User: The target is isoform 2 of baculoviral IAP repeat-containing protein 5: MGAPALPQIWQLYLKNYRIATFKNWPFLEDCACTPERMAEAGFIHCPTENEPDLAQCFFCFKELEGWEPDDNPIEEHRKHSPGCAFLTVKKQMEELTVSEFLKLDRQRAKNKIVCMIENKD

The starting design is an 85-residue minibinder: SALMILAQVDRILNNPFIVTLDGFRYIYLDTSRRINATRSARVIEMLISALRRKKAEAEARGDDDAAIHQAFIDVAEARLRELRQ

Backbone model:
Amino acid sequence: MGAPALPQIWQLYLKNYRIATFKNWPFLEDCACTPERMAEAGFIHCPTENEPDLAQCFFCFKELEGWEPDDNPIEEHRKHSPGCAFLTVKKQMEELTVSEFLKLDRQRAKNKIVCMIENKD
Amino acid sequence: SALMILAQVDRILNNPFIVTLDGFRYIYLDTSRRINATRSARVIEMLISALRRKKAEAEARGDDDAAIHQAFIDVAEARLRELRQ
């Protein structure tokens, strides 16, 4: 196996890895919620048989579905998960220092634990 | 060698306010390539042991850099499994 550009657990910090998750996404160039714009807002595509447009933020784990062509992914993300720290980062992910990145990743890991607890109910 | 690999990891961790995520990507890829080119399971075992010690020291200090050591432990463990097939 070739080595990834980042450790596997951190690959989703990069927009291109998030874009690659979108398979059979119905909203392409004529829409506001294209795969590129979804990924820019932090989303990955998590389709199920019953929820083919399910998307989840890689950082806060908020899941959204029922997307329409005119939806703005950043605005939808902020509306439904206003405390998501990913939305407040002013730099490109590639420009974060290792110190800044590790601080953010500690928050992501806490978010995942909370998500796992809530889903066990 | 294990010492060369450990020196690369130390360059990241001695400069955490300067090295960017993009710089880390480059060093991670290069370091992973060196680990995956290592043919000696004993060398990889020595590397894993050293990385685990550094991770434990970071955890005792409360330093966030334990996660960086773990990332390289993961690469080295995958290589060790390859060498033992």

Where do they meet?

Expert: All structures and binding effects here are computed, not measured. The binder's second helix lies against the target's N-terminal loop, around Leu6, Pro7 and Trp10. That helix's start and the preceding loop meet the target from Met93 to Phe101, while the fourth helix reaches target Trp10, Leu102 and Arg106.

User: Binder Asp22, in the second helix, touches target Glu94 and shares a backbone hydrogen bond with it. Is D22R bad news for binding?

Expert: No, good news: predicted binding rises. Arg22 keeps those contacts, and both it and binder Arg25 gain salt bridges to target Glu94. Attraction probably replaces repulsion between two acids. This becomes the best design so far.

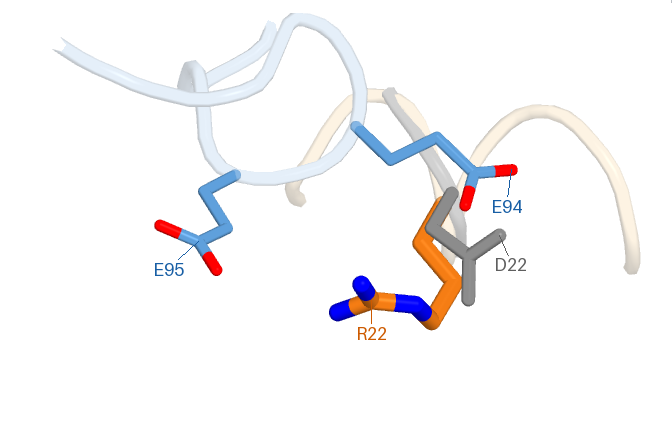
D22R beside target Glu94 and Glu95, with the old side chain gray, the new one orange and target residues blue. Here and below, any dashes link polar atoms that lie close in one sampled model; the description keeps to bonds found in a majority of the models.

User: In that helix, Tyr28 contacts target Ala5, Leu6 and Pro7, while Leu29 grazes Ala3 and Pro4. Would Y28F/L29A hurt the grip?

Expert: No, predicted binding holds steady, and the variant is set aside. Phe28 retains target Leu6 and Pro7, and Ala29 meets Pro4, suggesting the tyrosine hydroxyl is dispensable.

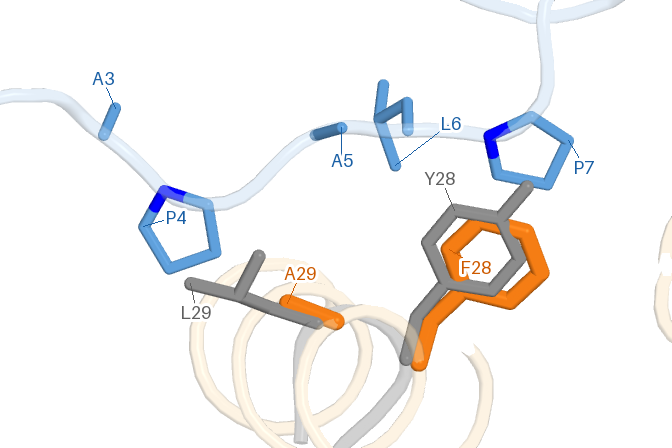
Y28F/L29A with target Ala3 through Pro7.

User: Binder loop residue Thr20 skims target Glu94 through Val98, and second-helix Phe24 rests against Leu6, Pro7 and Trp10. How does T20Y/F24W fare against the best design so far?

Expert: Far worse, by prediction. The binder cannot be placed reliably, so its new contacts are unknown. The larger rings may crowd the interface, but neither mutation can be blamed alone.

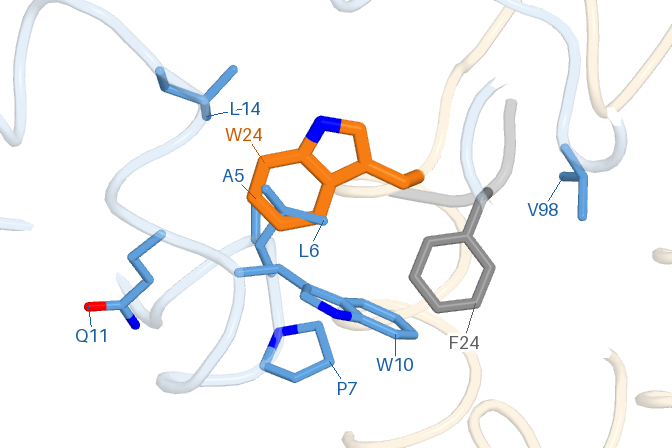
F24W laid onto the earlier design's pose, near target Leu6, Pro7 and Trp10.

User: Binder loop residue Phe17 touches target Ser99, and Leu29 still grazes the target's N-terminal loop. Is F17G/L29R bad news?

Expert: No, modelled binding improves, and both mutations carry forward. Gly17 only brushes target Thr97 and Ser99, while Arg29 meets target Pro4 and hydrogen-bonds to the Gly2 backbone. Either that bond or shedding a greasy ring beside polar residues could help.

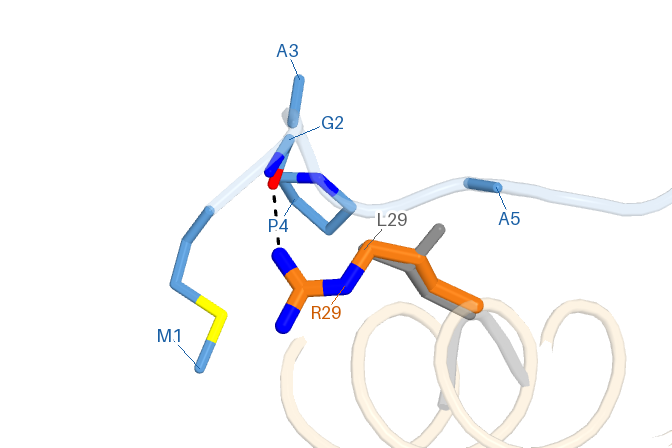
L29R with target Met1 through Ala5.

User: Ala67, in the binder's fourth helix, sits against target Trp10. Would A67Y hurt the grip?

Expert: Yes, it is expected to weaken binding. Tyr67 touches the same tryptophan and gains no partner, so this spot seems to prefer something small.

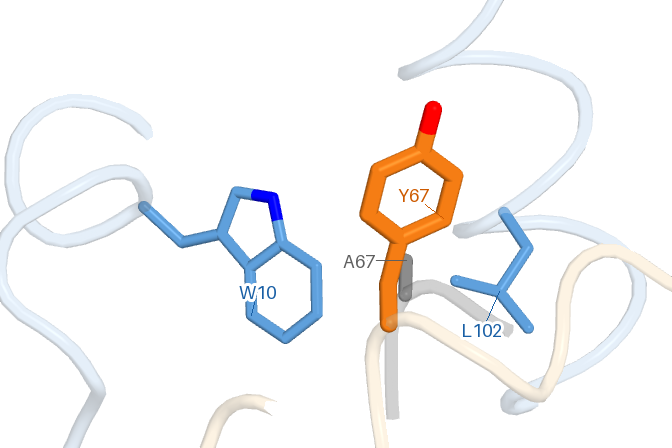
A67Y with target Trp10 and Leu102.

User: Binder Arg25, in the second helix, bridges to target Glu94, hydrogen-bonds to Pro4 and Ala5, and touches Leu6 and Leu14. Arg29 holds target Gly2 and Pro4. How does R25W/R29V compare?

Expert: It fares far worse in the predictions. Trp25 contacts target Leu6, Tyr13 and Leu14, and Val29 hardly reaches Pro4. Both arginines' polar bonds vanish, along with binder Arg22's salt bridge, and hydrophobic contact apparently cannot compensate.

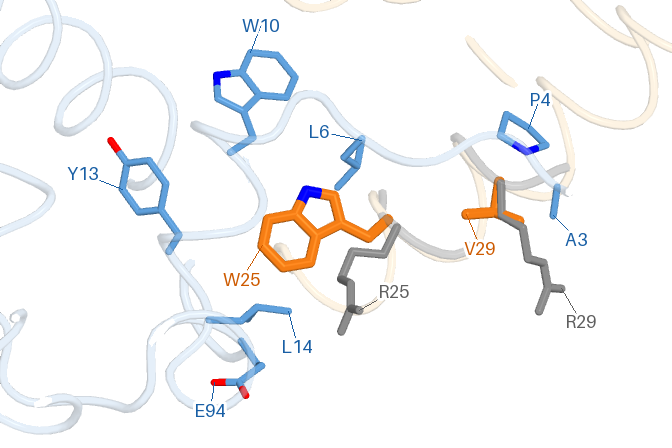
R25W/R29V with target Pro4, Leu6, Tyr13, Leu14 and Glu94.

User: Binder Arg22 pairs with target Glu94, and Arg29 bonds to target Gly2. Is R22E/R29E bad news?

Expert: Yes, predicted binding suffers. Glu22 keeps only its backbone bond, and Glu29 makes just glancing contacts. An acid beside target Glu94 plausibly restores repulsion, though both mutations may contribute.

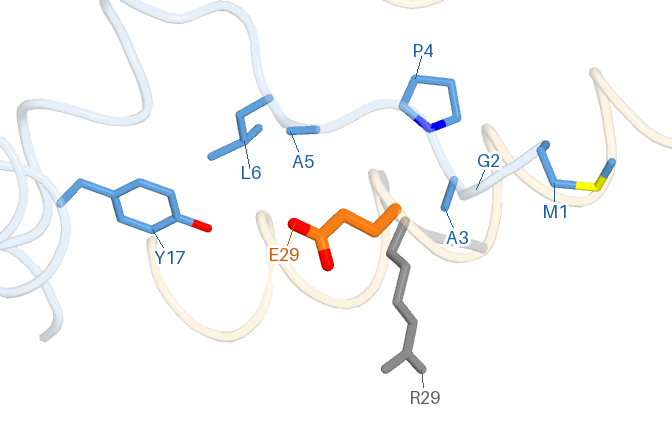
R29E with target Met1 through Leu6, and Tyr17.

User: In the binder's fourth helix, Asp64 touches target Leu102 and pairs with Arg106, while Asp65 grazes Leu102. Would D64S/D65E loosen the grip?

Expert: No, computed binding stays level, and the variant is not kept. Both positions still meet target Leu102 as before. The salt bridge disappears, suggesting it contributes little.

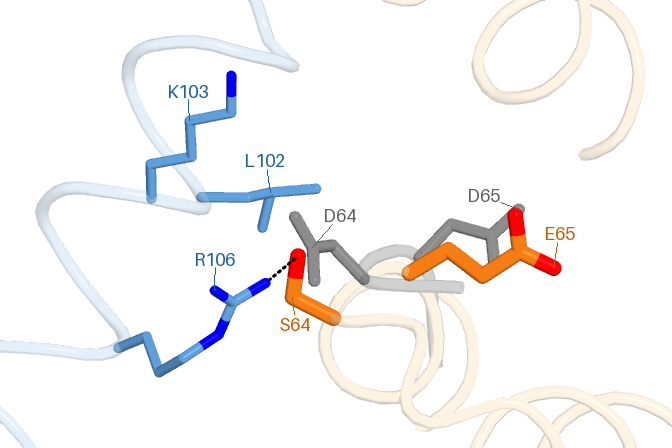
D64S/D65E with target Leu102, Lys103 and Arg106.

User: Binder Thr20 skims the stretch around target Leu96, and Arg29 holds target Gly2 and Pro4. How does T20W/R29F fare?

Expert: Far worse, as modelled. Trp20 reaches target Leu6, Tyr13, Leu96, Val98 and Phe101, but the backbone bond to target Val98 shifts from binder Val19 to Ile18. Phe29 touches target Ala3 and Pro4 without the Gly2 bond. The tryptophan may be distorting the binder's loop, though its effect is not isolated.

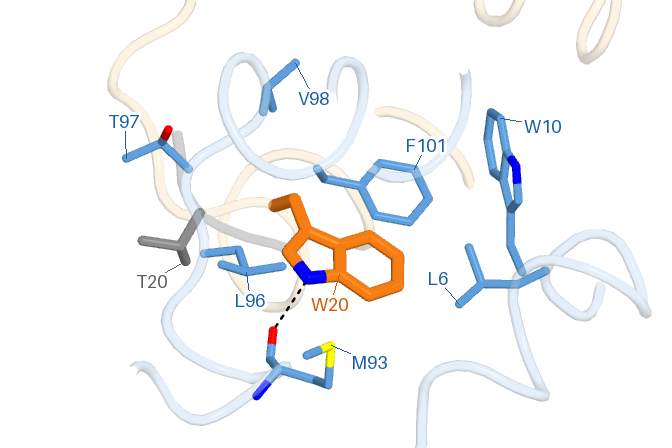
T20W with target Leu6, Met93, Leu96, Val98 and Phe101.

User: The binder's second-helix Tyr26 leans on target Pro4, while third-helix Arg52 has no stable target contact. Is Y26D/R52K bad news?

Expert: Yes, predicted binding drops. Neither new residue holds the target, and binder Arg25 loses target Leu14. Removing an aromatic ring from against proline is a plausible cause.

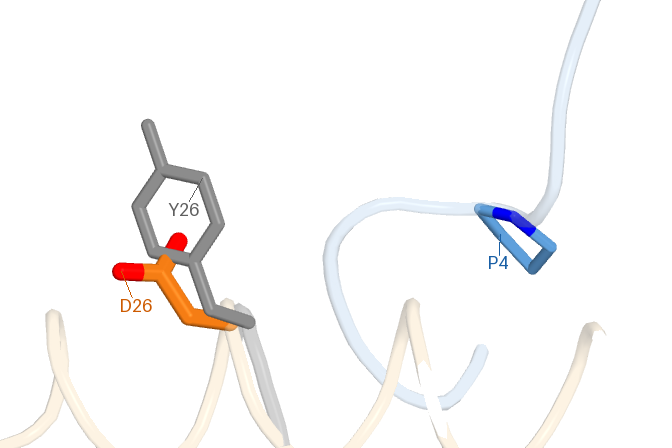
Y26D with target Pro4.

User: Binder Tyr28 covers target Ala5, Leu6 and Pro7, and Asp65 brushes Leu102. Would Y28I/D65K hurt the grip?

Expert: Yes, modelled binding weakens sharply. Ile28 retains only target Pro7, Lys65 stays peripheral, and binder Phe24 loses target Leu6 and Pro7. A branched side chain may fit this loop less well than a flat ring, although the charge reversal could also matter.

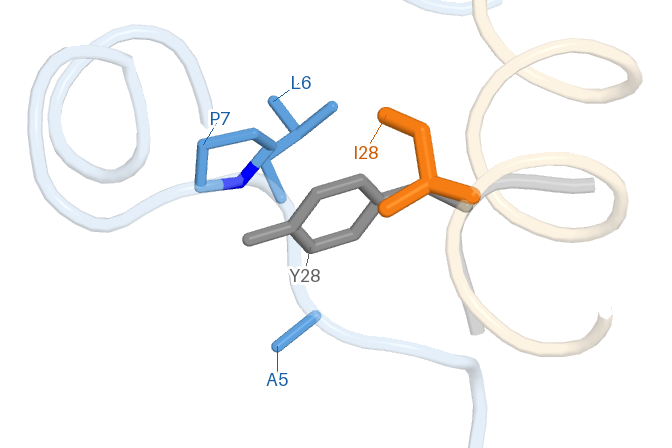
Y28I with target Ala5, Leu6 and Pro7.

User: Leu13 and Ala50, in the binder's first and third helices, make no lasting target contact. How does L13T/A50V compare?

Expert: It fares better in the predictions and becomes the best design so far. Neither new residue engages the target. Binder Ile68 gains target Val98, but the contacts do not clearly explain the improvement.

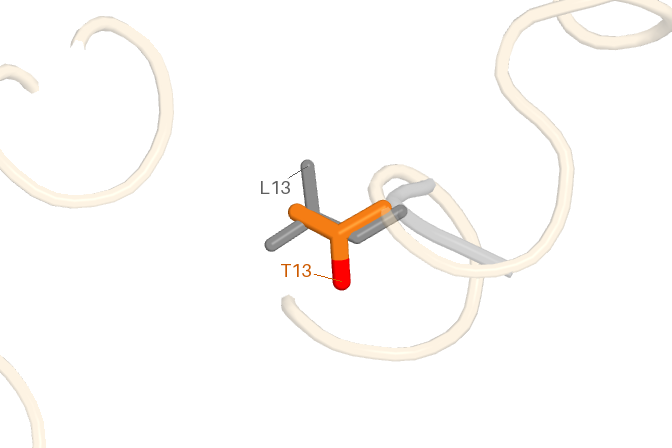
L13T, with no target residue close enough to draw.

User: Binder loop residue Pro16 touches target Val98 and Ser99 and bonds to their backbones, while Arg29 holds Gly2 and Pro4. Is P16S/R29S bad news?

Expert: No, the prediction is neutral, so the variant is set aside. Ser16 preserves the loop contacts, and Ser29 hydrogen-bonds to target Ala5's backbone instead. Arginine therefore seems replaceable at position 29.

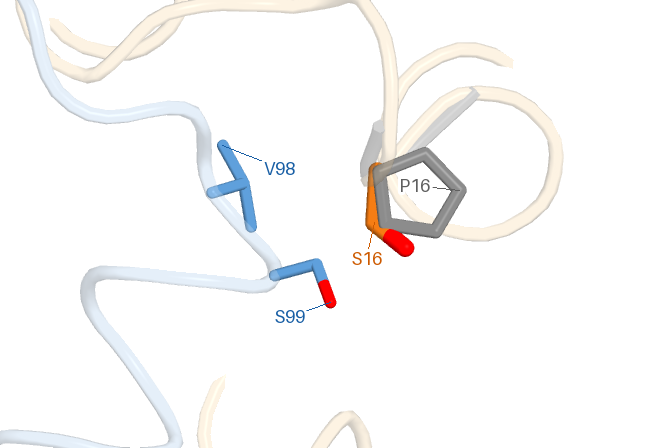
P16S with target Val98 and Ser99.

User: Binder Gly17 brushes target Thr97 and Ser99, and Tyr28 covers Ala5 through Pro7. Would G17T/Y28M weaken the hold?

Expert: Yes, computed binding falls. Thr17 remains marginal, Met28 loses target Leu6, and binder Arg25 loses its hydrogen bonds to target Pro4 and Ala5. This again suggests, without isolating it, a role for the ring at position 28.

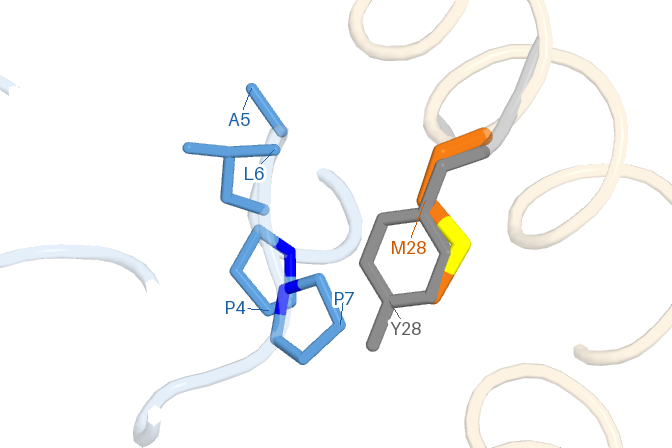
Y28M with target Pro4 through Pro7.

User: Binder loop residue Ile18 has no lasting contact with the target, and binder Asp65 skims target Leu102. How does I18Y/D65N compare with the best design so far?

Expert: It fares about equally in the predictions and is not kept. Tyr18 finds no stable partner either, and Asn65 still only grazes target Leu102. Both side chains probably lie too far toward the margin for these mutations to matter.

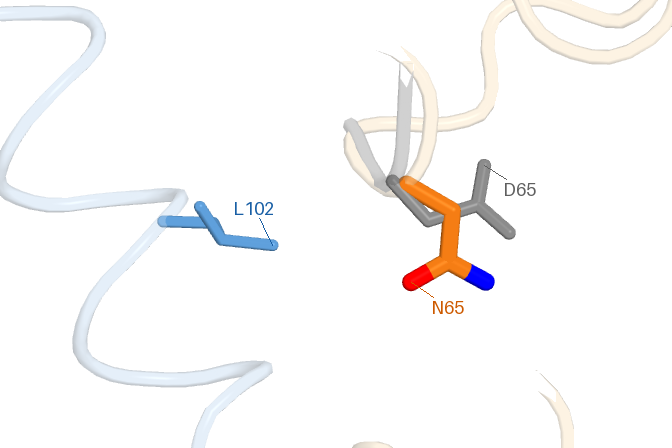
D65N with target Leu102.

User: With binder Gly17 just reaching target Thr97 and Ser99, is G17K alone bad news?

Expert: No, predicted binding is about the same, and the mutation is not adopted. Lys17 makes the same faint contacts, so glycine's flexibility appears unnecessary.

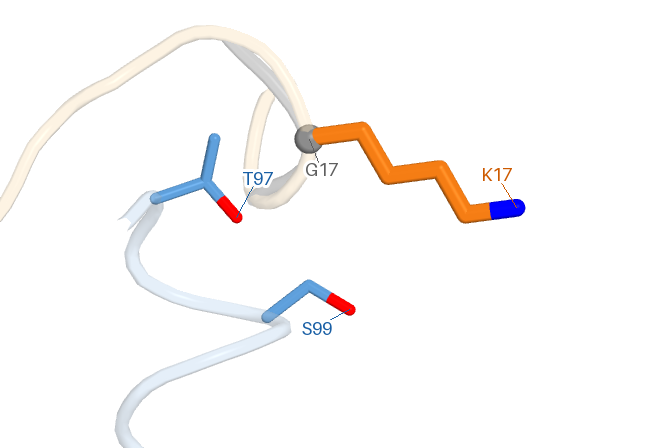
G17K with target Thr97 and Ser99.

User: In the binder's second helix, Leu21 nestles against target Met93, Glu94 and Phe101 and shares a backbone bond with Leu96. Binder Arg25 links target Glu94 to the N-terminal loop. Would L21R/R25D hurt the grip?

Expert: Yes, it is expected to weaken binding greatly. Arg21 keeps the leucine's contacts and adds target Trp10, but Asp25 touches only Leu6. The salt bridges from binder positions 22 and 25 to target Glu94 both disappear. A charge in a largely hydrophobic pocket and an acid near Glu94 could each be costly.

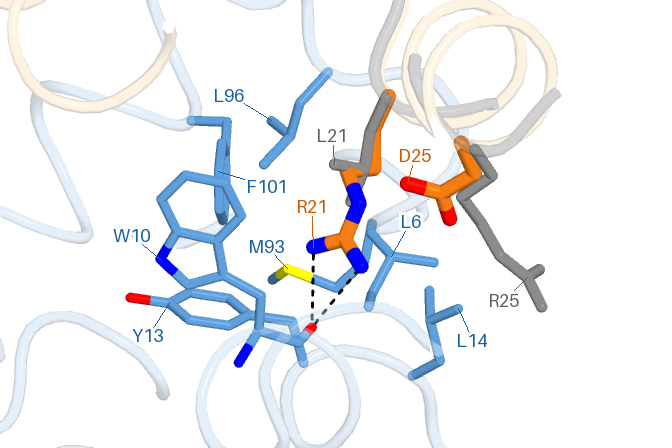
L21R/R25D with target Leu6, Trp10, Met93, Leu96 and Phe101.

User: Which design comes out best overall?

Expert: The one carrying L13T/F17G/D22R/L29R/A50V, which ranks far above the start in the predictions and has a confidently modelled interface. Its sequence is: SALMILAQVDRITNNPGIVTLRGFRYIYRDTSRRINATRSARVIEMLISVLRRKKAEAEARGDDDAAIHQAFIDVAEARLRELRQ

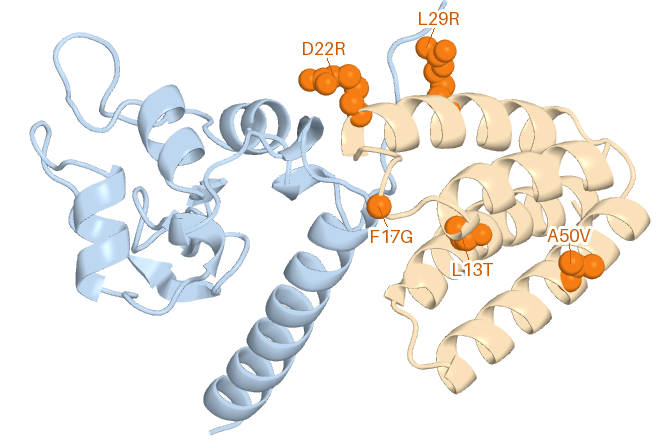
The whole final complex, with the target pale blue, the binder pale orange and the side chains that differ from the start as orange spheres.

User: So what does this target want from a binder?

Expert: The predictions favor an interface carried by the binder's second helix, with arginines at positions 22 and 25 facing target Glu94. They favor hydrophobic Leu21 against target Met93 and Phe101, and aromatic rings at 24, 26 and 28 along the target's N-terminal loop. Position 29 seems to suit a side chain that can hydrogen-bond to that loop's backbone, such as arginine or serine. On either side, the best design keeps backbone bonds from binder positions 16 and 19 to target Val98, and a small residue at 67 beside target Trp10.

The predictions disfavor acids at binder positions 22, 25, 26 and 29, large rings at 20 and 67, tryptophan at 24 or 25, a charge at 21, and losing the ring at 28. Most of these preferences are inferred from paired mutations, so the clearest are those tested alone: arginine over aspartate at 22, and alanine over tyrosine at 67.